# Point mutations in a minibinder against an XdhC-CoxI domain-containing protein

The surface covered by the binder comprised one face of a helix near the target's N terminus, a neighbouring group of strands and the loops at their edges. It presented aromatic and aliphatic side chains interspersed with charged ones. The target was an XdhC-CoxI domain-containing protein from Chloroflexota, and the binder was a helical miniprotein of 94 residues.

Target sequence: MGKLYEEFRDRIEQERGIAIATVVRGAAHVGTKLLIYPDASSQGTLGSPQLDQQVIGDAMRAIWSGVASTHTYNLEPDSQAIEVFIEGFPHRQN

Starting binder sequence: MSKEEKKFYKKLLKILRKKFPNVSEKELKKIAKILANSGFFRYAFEKLFKKDPKYKKAIDKLKKMHEKLRKSPTLGYGIPNKIFDEVLKILEKQ

Structure prediction before any mutation:
């Protein structure tokens, strides 16, 4: 957990593009984080591969646009919606 | 929350109590939890607490992100714009 934040911090300082996603509400462990790179690779998990995959897609768009927002995910028809806060930080622009 | 995020949450709550004495404890805890889950607020406050010269650059990035969020009727952070502006003012005065 501290390792994910340290990598996030280093990427922010290098301006090399990164997103970080945090579960803020739902059935999953609140506070769980996923780090998403511009090449769609990731570090960590939000508790399920299905959630991770959907979040990675939204996070990559967040990297490109440089925005932060909360996204809602419904993994199963009758389950609680999961809210994930996604913070995207683009590459340094030339 | 990680141990480090819990320490950050407690520091944030202490600051928020001082700056917003007319806001309920329940609301202050909600705001502090949202800020503590944010990777970029953690980055900005850590630079502030360490008196790192990169602090000003971190604040500028926060401002740019916040300006994009103002355009949305649903705030990405879930914090009223007025309170977010006061948090930014606190960070800028350092």
């Amino acid at each position: 957990m501290g390792k994910l934040y340290e990598e996030f911090r280093d990427r922010i300082e290098q301006e090399r593009g990164i997103a970080i996603a945090t579960v803020v509400r739902g059935a999953a462990h609140v506070g769980t984080k996923l780090l998403i790179y511009p090449d769609a690779s990731s570090q960590g998990t939000l508790g399920s591969p299905q959630l991770d995959q959907q979040v990675i897609g939204d996070a990559m768009r967040a990297i490109w646009s440089g925005v932060a927002s909360t996204h809602t995910y419904n993994l199963e028809p009758d389950s609680q919606a999961i809210e994930v806060f996604i913070e995207g930080f683009p590459h340094r622009q030339n | 929350m990680s141990k480090e995020e819990k320490k950050f949450y407690k520091k944030l709550l202490k600051i928020l109590r001082k700056k917003f004495p007319n806001v309920s404890e329940k609301e202050l805890k909600k705001i502090a939890k949202i800020l503590a889950n944010s990777g970029f607020f953690r980055y900005a406050f850590e630079k502030l607490f360490k008196k790192d010269p990169k602090y000003k650059k971190a604040i500028d990035k926060l401002k740019k992100m916040h300006e994009k969020l103002r355009k949305s009727p649903t705030l990405g952070y879930g914090i009223p714009n007025k309170i977010f502006d006061e948090v930014l003012k606190i960070l800028e005065k350092q």

All structures were computed rather than measured, so every effect on binding described here is a prediction.

In the starting model, binder helix 3 lay against the target helix bearing Y5, R9, I12 and E13, while its first residues hydrogen-bonded to target E87. Binder helix 2 met the strand residues T22 and K33 of the target, and helix 4 ran from target E13 past F89 to S65 and A68. Each trial introduced mutations into the best binder so far, termed the reference, and was compared with it.

## Helix 3 and the target's N-terminal helix

Trial 1 changed E to R at position 46, where the glutamate had hydrogen-bonded to target Y5 and rested against its ring. Predicted binding was reduced, and the starting design remained the reference. The variant could not be placed reliably on the target, so its contacts were unknown. A carboxylate can accept a hydrogen bond from a tyrosine hydroxyl whereas an arginine side chain cannot, which may have mattered, as may the reversal of charge.

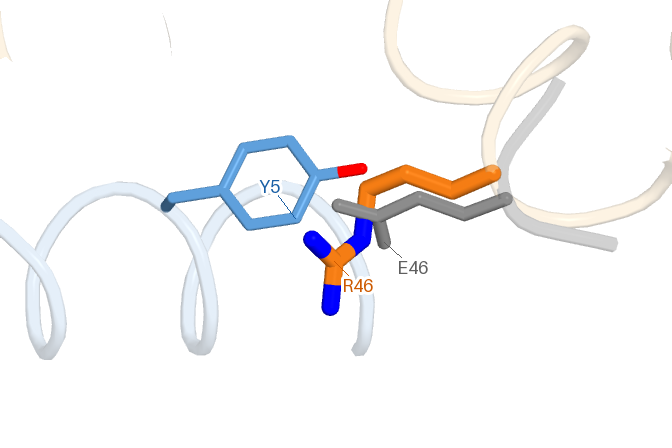
E to R at binder position 46 beside target Y5, with the old side chain in gray, the new one in orange and the target residue in blue. The close-ups each come from a single predicted structure, whose polar contacts are dashed; the text follows the consensus of the predictions, so the two can differ.

Trial 2 combined F to L at position 40 with E to F at position 46. Binder F40 had contacted target I12 and F89 and made a backbone hydrogen bond to target E87, while binder E46 had engaged target Y5. The modelled interface deteriorated, and the pair was discarded. No dependable binding mode emerged. Phenylalanine could not have reproduced the glutamate's hydrogen bond, but this trial did not separate the effects of the two mutations.

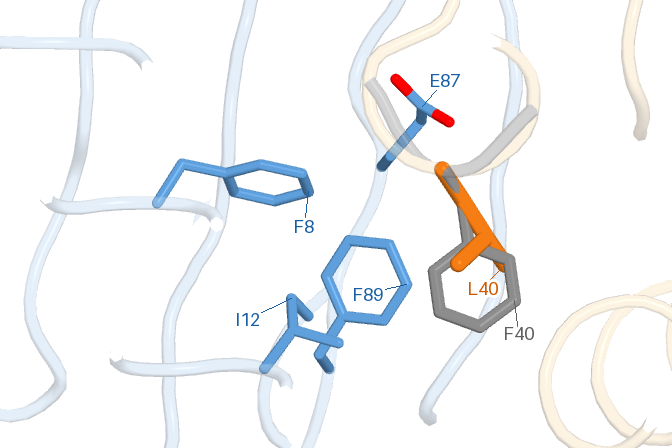
F to L at binder position 40, with target F8, I12, E87 and F89.

In trial 3, R to N at position 42 accompanied K to F at position 47. The arginine had lain against target Y5, and the lysine had formed a salt bridge with target E13. Together the mutations were predicted to weaken binding, and neither was kept. The binder's placement became uncertain. Loss of the salt bridge or the shorter reach of asparagine could each have contributed.

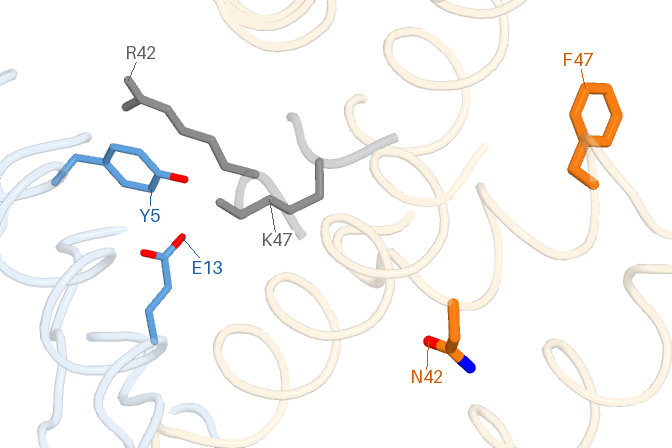
R to N at binder position 42 and K to F at position 47, with the variant superimposed on the earlier design's pose near target Y5 and E13.

Trial 4 introduced E to W at position 46, again replacing the hydrogen-bonding partner of target Y5. Predicted binding was reduced, and the reference stood. The model gave no trustworthy arrangement of the complex. Although tryptophan offers a broad surface for packing against tyrosine, the result suggested that aromatic bulk was a poor substitute for the carboxylate.

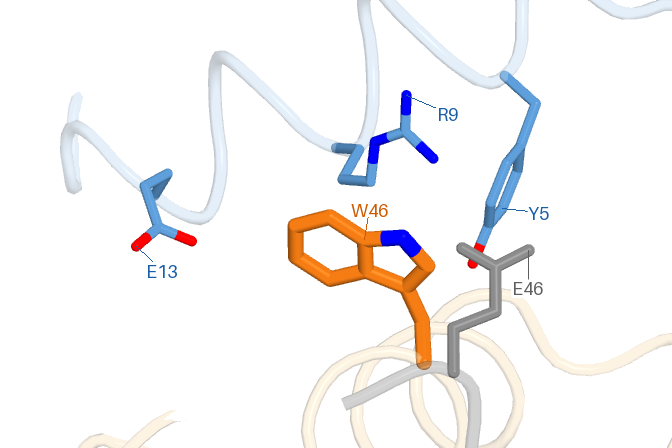
E to W at binder position 46, with target Y5, R9 and E13.

## Helices 1 and 5 and the start of helix 3

Trial 5 paired K to E at position 19, in helix 1, with L to F at position 88, in helix 5. Neither original residue had touched the target consistently. The modelled interface deteriorated, and both mutations were dropped. The variant had no well-defined position on the target, and interface contacts did not explain the result. An indirect effect on the binder's own fold was possible.

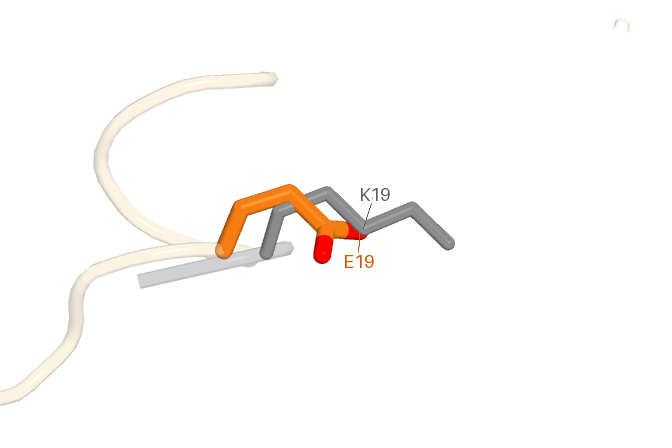
K to E at binder position 19, with no target residue near enough to be drawn.

Trial 6 changed G to R at position 39, at the start of helix 3, where the glycine backbone had hydrogen-bonded to target E87. The mutation was predicted to weaken binding and was not retained. Contacts for the arginine could not be assigned with confidence. Having no side chain, glycine probably allowed the helix to approach the target more closely than a long, charged residue would permit.

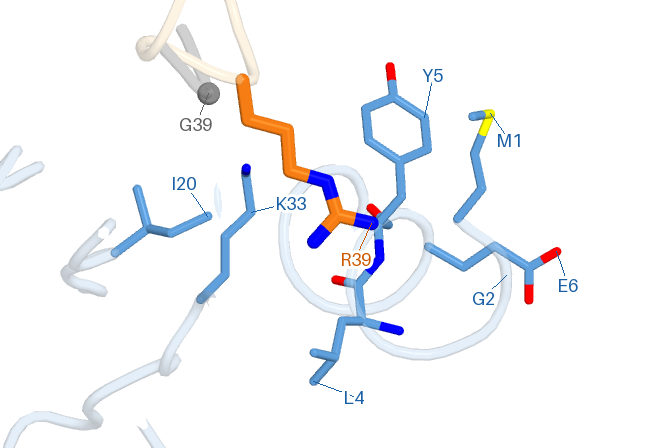
G to R at binder position 39, with nearby target residues including L4, Y5, I20 and K33.

Trial 7 made the mutation E to L at position 5, in helix 1, whose glutamate had formed a salt bridge with target K33. Predicted binding was reduced, leaving the reference as it was. The geometry of this complex was also unresolved. Leucine cannot pair with a lysine's charge, so the salt bridge may have helped to hold helix 1 against the target.

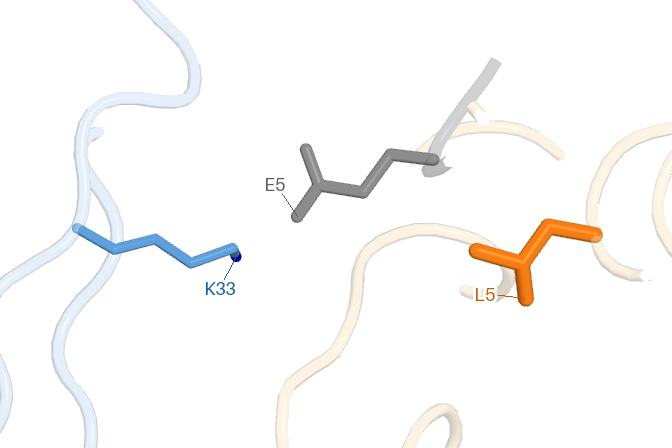
E to L at binder position 5, with the variant superimposed on the earlier design's pose near target K33.

## Helix 4 and other contacts around the site

Trial 8 changed K to R at position 54, in helix 4, where the lysine had formed a salt bridge with target E13. Predicted binding was essentially unchanged, and the mutation was not adopted. Arginine preserved the bridge, suggesting that either positive side chain could serve. A close approach between the like charges of binder K57 and target R92 disappeared without evident benefit.

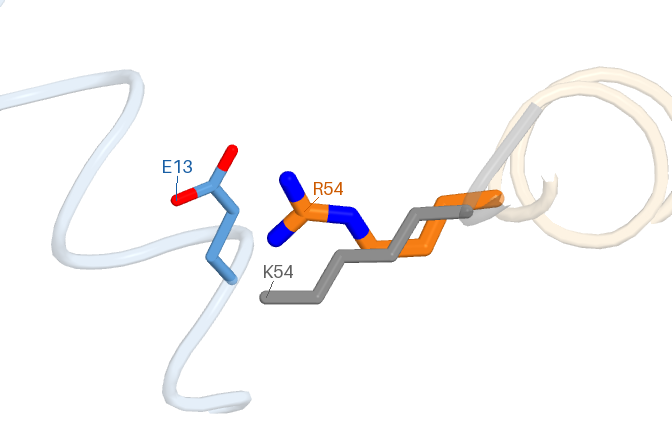
K to R at binder position 54, with target E13.

Trial 9 introduced K to T at position 68, farther along helix 4. The lysine had hydrogen-bonded to the backbone of target S65 and leaned on target V67. The modelled interface neither improved nor deteriorated appreciably, so the lysine stayed. Threonine only grazed target V67, and binder K57 was again no longer close to target R92. The lysine's contacts appeared to contribute little, unless relief of that repulsion offset their loss.

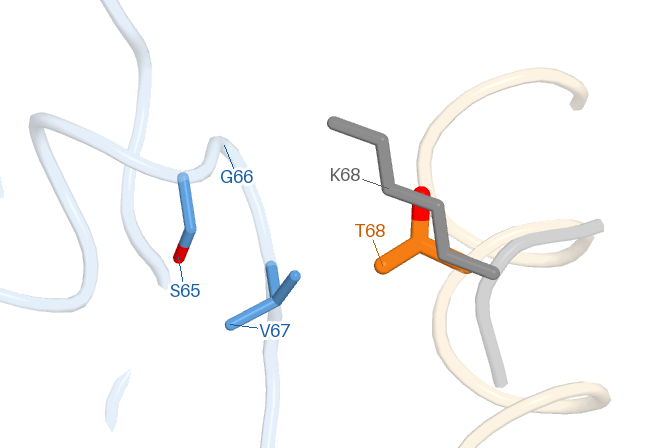
K to T at binder position 68, with target S65, G66 and V67.

Trial 10 combined M to E at position 1 with R to K at position 42. The terminal methionine had brushed target V30, and the helix 3 arginine had rested on target Y5. Predicted binding remained about the same, and the reference was retained. Both replacements reproduced the earlier contacts. Lysine, like arginine, has a long aliphatic stem, which was probably sufficient to cover the tyrosine ring.

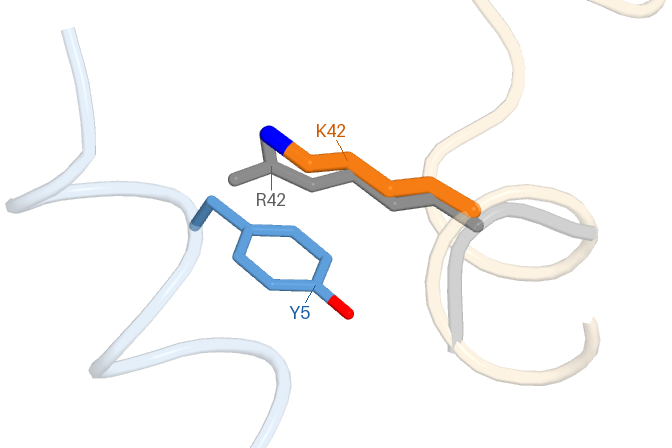
R to K at binder position 42, with target Y5.

Trial 11 changed L to Q at position 69, a helix 4 site where leucine had made only marginal contact with target A68. The modelled interface improved, and this variant became the reference. Glutamine formed a hydrogen bond to the backbone of target A68. Elsewhere, binder K61 gained contact with target F89, binder K68 lost its packing against target V67, and binder K57 no longer lay near target R92. The amide probably helped by satisfying a backbone group to which leucine could offer no partner.

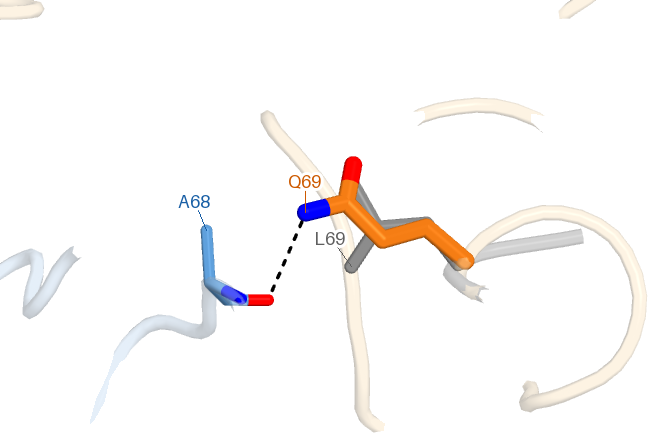
L to Q at binder position 69, with target A68.

## Helices 2 and 3 and the loop after helix 4

Trial 12 joined F to L at position 40 with L to Y at position 75. In the reference, binder F40 contacted target F8, I12 and F89 and hydrogen-bonded through its backbone to target E87, while the binder's loop residue L75 lay against target V67. Predicted binding was improved, and both mutations were carried forward.

Binder L40 retained the backbone bond and the contact with target F89, whereas binder Y75 had no persistent partner. Binder K61 shifted from target F89 to I12, and binder K68 regained target V67. These contacts did not clearly explain the gain, and neither mutation could be credited alone. Leucine was evidently acceptable at position 40 here, which pointed to position 46 as the likelier problem in trial 2, although the backgrounds differed.

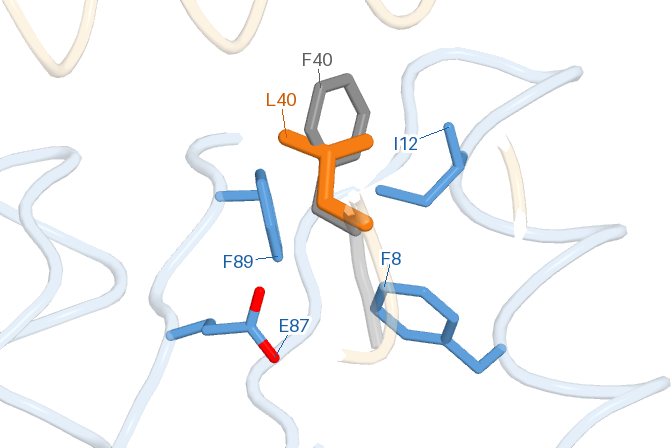
F to L at binder position 40, shown among target F8, I12, E87 and F89.

Trial 13 introduced E to S at position 46, where glutamate still packed against target Y5 and hydrogen-bonded to it. The mutation was predicted to weaken binding and was set aside. Serine scarcely reached the tyrosine. Taken with the arginine and tryptophan variants, this suggested that the site favored both the length of glutamate and its ability to accept a hydrogen bond.

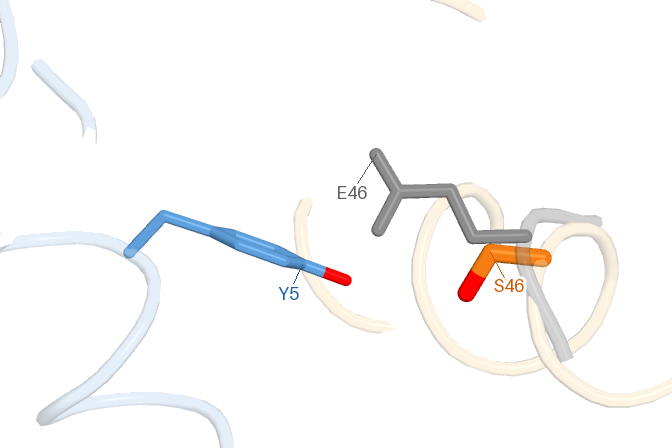
E to S at binder position 46, with target Y5.

Trial 14 combined N to A at position 37 with Y to G at position 43. Binder N37, in helix 2, had touched target T22 and made backbone hydrogen bonds to target T22 and K33. Binder Y43 had spanned target R9, I12 and E13, with a hydrogen bond to that glutamate and a backbone bond to target Y5. The modelled interface deteriorated sharply, and the variant was rejected. No reliable placement was obtained. Glycine removed a broad packing surface and may have destabilized helix 3, although a contribution from the alanine could not be excluded.

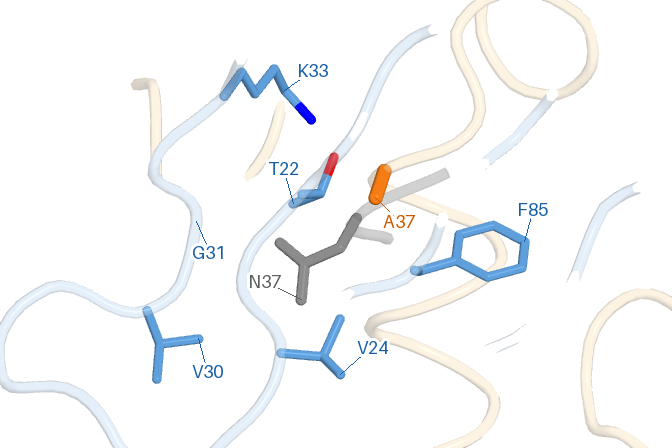
N to A at binder position 37, with target residues including T22, V24, K33 and F85.

In trial 15, Y to H at position 43 accompanied E to K at position 46. The original residues had together covered target Y5, R9, I12 and E13. Predicted binding was reduced, and neither mutation was kept. Histidine still touched target R9 and E13 but lost target I12 and the tyrosine's hydrogen bonds. The new lysine lay against target Y5 without bonding to it. Added packing between binder K47 and target E13 apparently did not compensate, and the share of each mutation remained unknown.

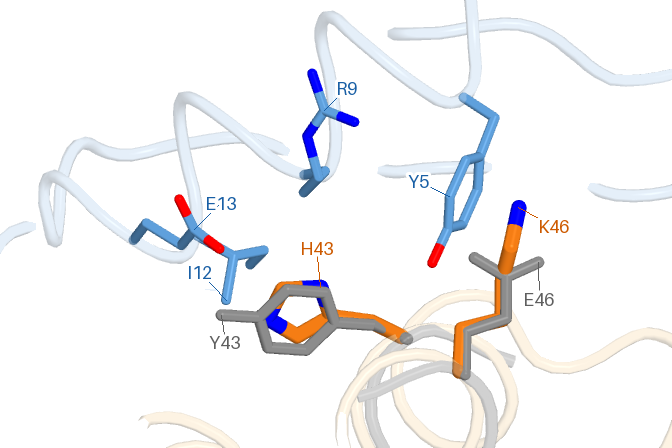
Y to H at binder position 43 and E to K at position 46, with target Y5, R9, I12 and E13.

Trial 16 changed N to L at position 37, replacing the asparagine that sat against target T22 and bonded through its backbone to target T22 and K33. The mutation was predicted to strengthen binding and entered the reference. Leucine extended the packing from target T22 to V24 and kept the backbone bond to target K33, although the bond to T22 was lost. A branched hydrocarbon probably matched the methyl groups of these strand residues better than a polar amide did.

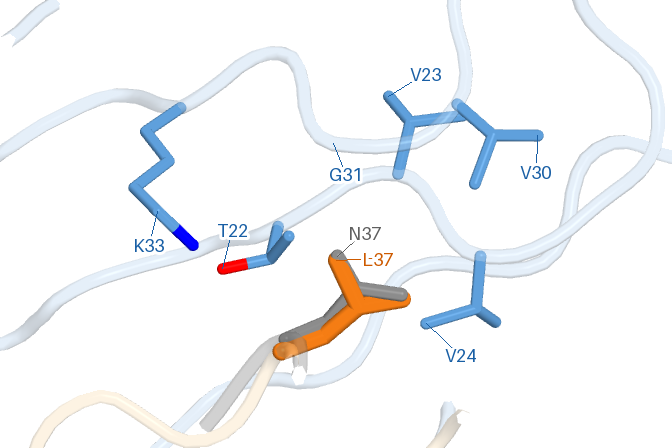
N to L at binder position 37, with target residues including T22, V24 and K33.

Trial 17 introduced A to V at position 44, a helix 3 site with no sustained target contact. Predicted binding was improved, and the variant became the reference. Valine made no consistent contact either, but other residues rearranged. Binder E46 gained a salt bridge with target R9, binder Y77 hydrogen-bonded to target E87, and binder K61 exchanged its packing against target I12 for a bond to that residue's backbone. The backbone bond from binder Y43 to target Y5 and the salt bridge from binder K57 to target E15 were lost. The larger side chain may have acted indirectly, by adjusting the packing within the binder.

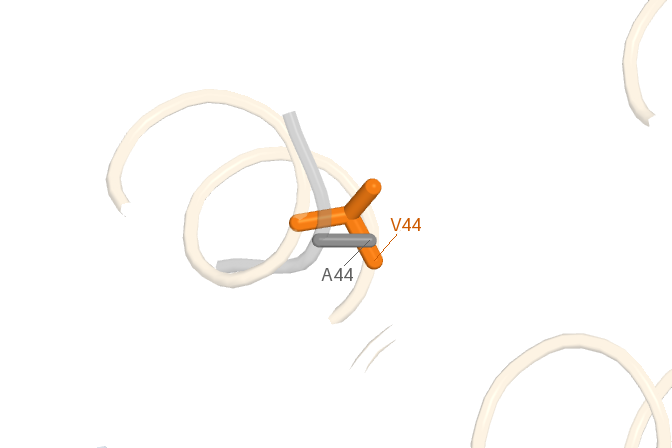
A to V at binder position 44, with no target residue near enough to be drawn.

## Helix 4 and the loop before helix 3

Trial 18 changed K to I at position 61, where lysine had hydrogen-bonded to the backbone of target I12. Predicted binding was effectively unchanged, and the lysine was retained. Isoleucine settled against target F89, while binder K57 packed against target E13, bonded to its backbone and recovered the salt bridge with target E15. These gains may have roughly balanced the lost hydrogen bond.

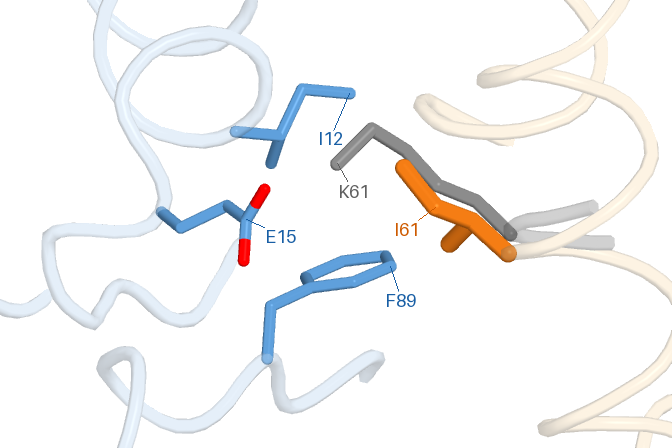
K to I at binder position 61, with target I12, E15 and F89.

Trial 19 paired S to H at position 38 with K to S at position 68. The loop serine had hydrogen-bonded to target E87, and the lysine had lain along target G66 and V67 while bonding to the backbone of target S65. Predicted binding was greatly reduced, and the pair was discarded.

Histidine kept a bond to target E87 and touched target F85, but binder S68 only skimmed target G66 and V67. Binder K33 and K61 lost their bonds to the backbones of target V24 and I12, respectively, and binder E46 lost its bridge to target R9, although binder Y43 regained its backbone bond to target Y5. Because shortening residue 68 had been tolerated in trial 9, crowding by histidine was a plausible cause, but no variant isolated it.

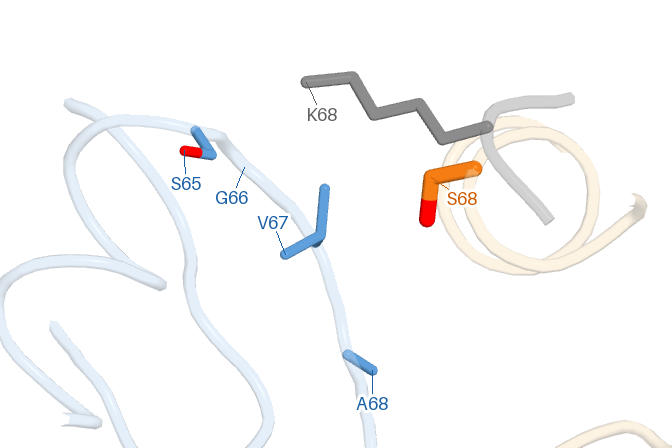
K to S at binder position 68, with target S65, G66, V67 and A68.

## The interface as a whole

The best design was that of trial 17, which carried N to L at position 37, F to L at position 40, A to V at position 44, L to Q at position 69 and L to Y at position 75. Its predicted binding was greatly improved over the start, and its interface was modelled with confidence.

Final binder sequence: MSKEEKKFYKKLLKILRKKFPNVSEKELKKIAKILALSGLFRYVFEKLFKKDPKYKKAIDKLKKMHEKQRKSPTYGYGIPNKIFDEVLKILEKQ

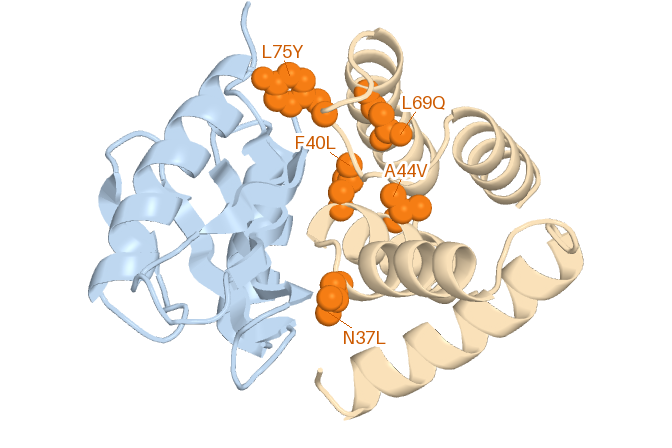
The final complex, with the target in pale blue, the binder in pale orange and the side chains that differ from the start as orange spheres.

Along the target helix, the predictions favored a binder with tyrosine at position 43 to cover target R9, I12 and E13, and glutamate at position 46 to engage target Y5 and R9. Long, basic side chains completed this face, at position 42 against target Y5 and at positions 47 and 54 opposite target E13. Valine was preferred to alanine at position 44, apparently as internal support.

Over the strands, the predictions favored leucine at position 37 against target T22 and V24, followed by serine, glycine and a hydrophobic residue at positions 38 to 40, which hydrogen-bonded to target E87. An acidic residue at position 5 complemented target K33. Glutamine was preferred to leucine at position 69, although its bond to target A68 was not among the final model's contacts; there, binder M65, K68 and Y75 to Y77 covered the region around target V67 and A68.

The predictions argued against replacing the glutamate at position 46, removing the charge at position 5 or placing a large side chain at position 39. With less certainty, because the mutations came in pairs, they also disfavored shrinking residue 43 or enlarging residue 38.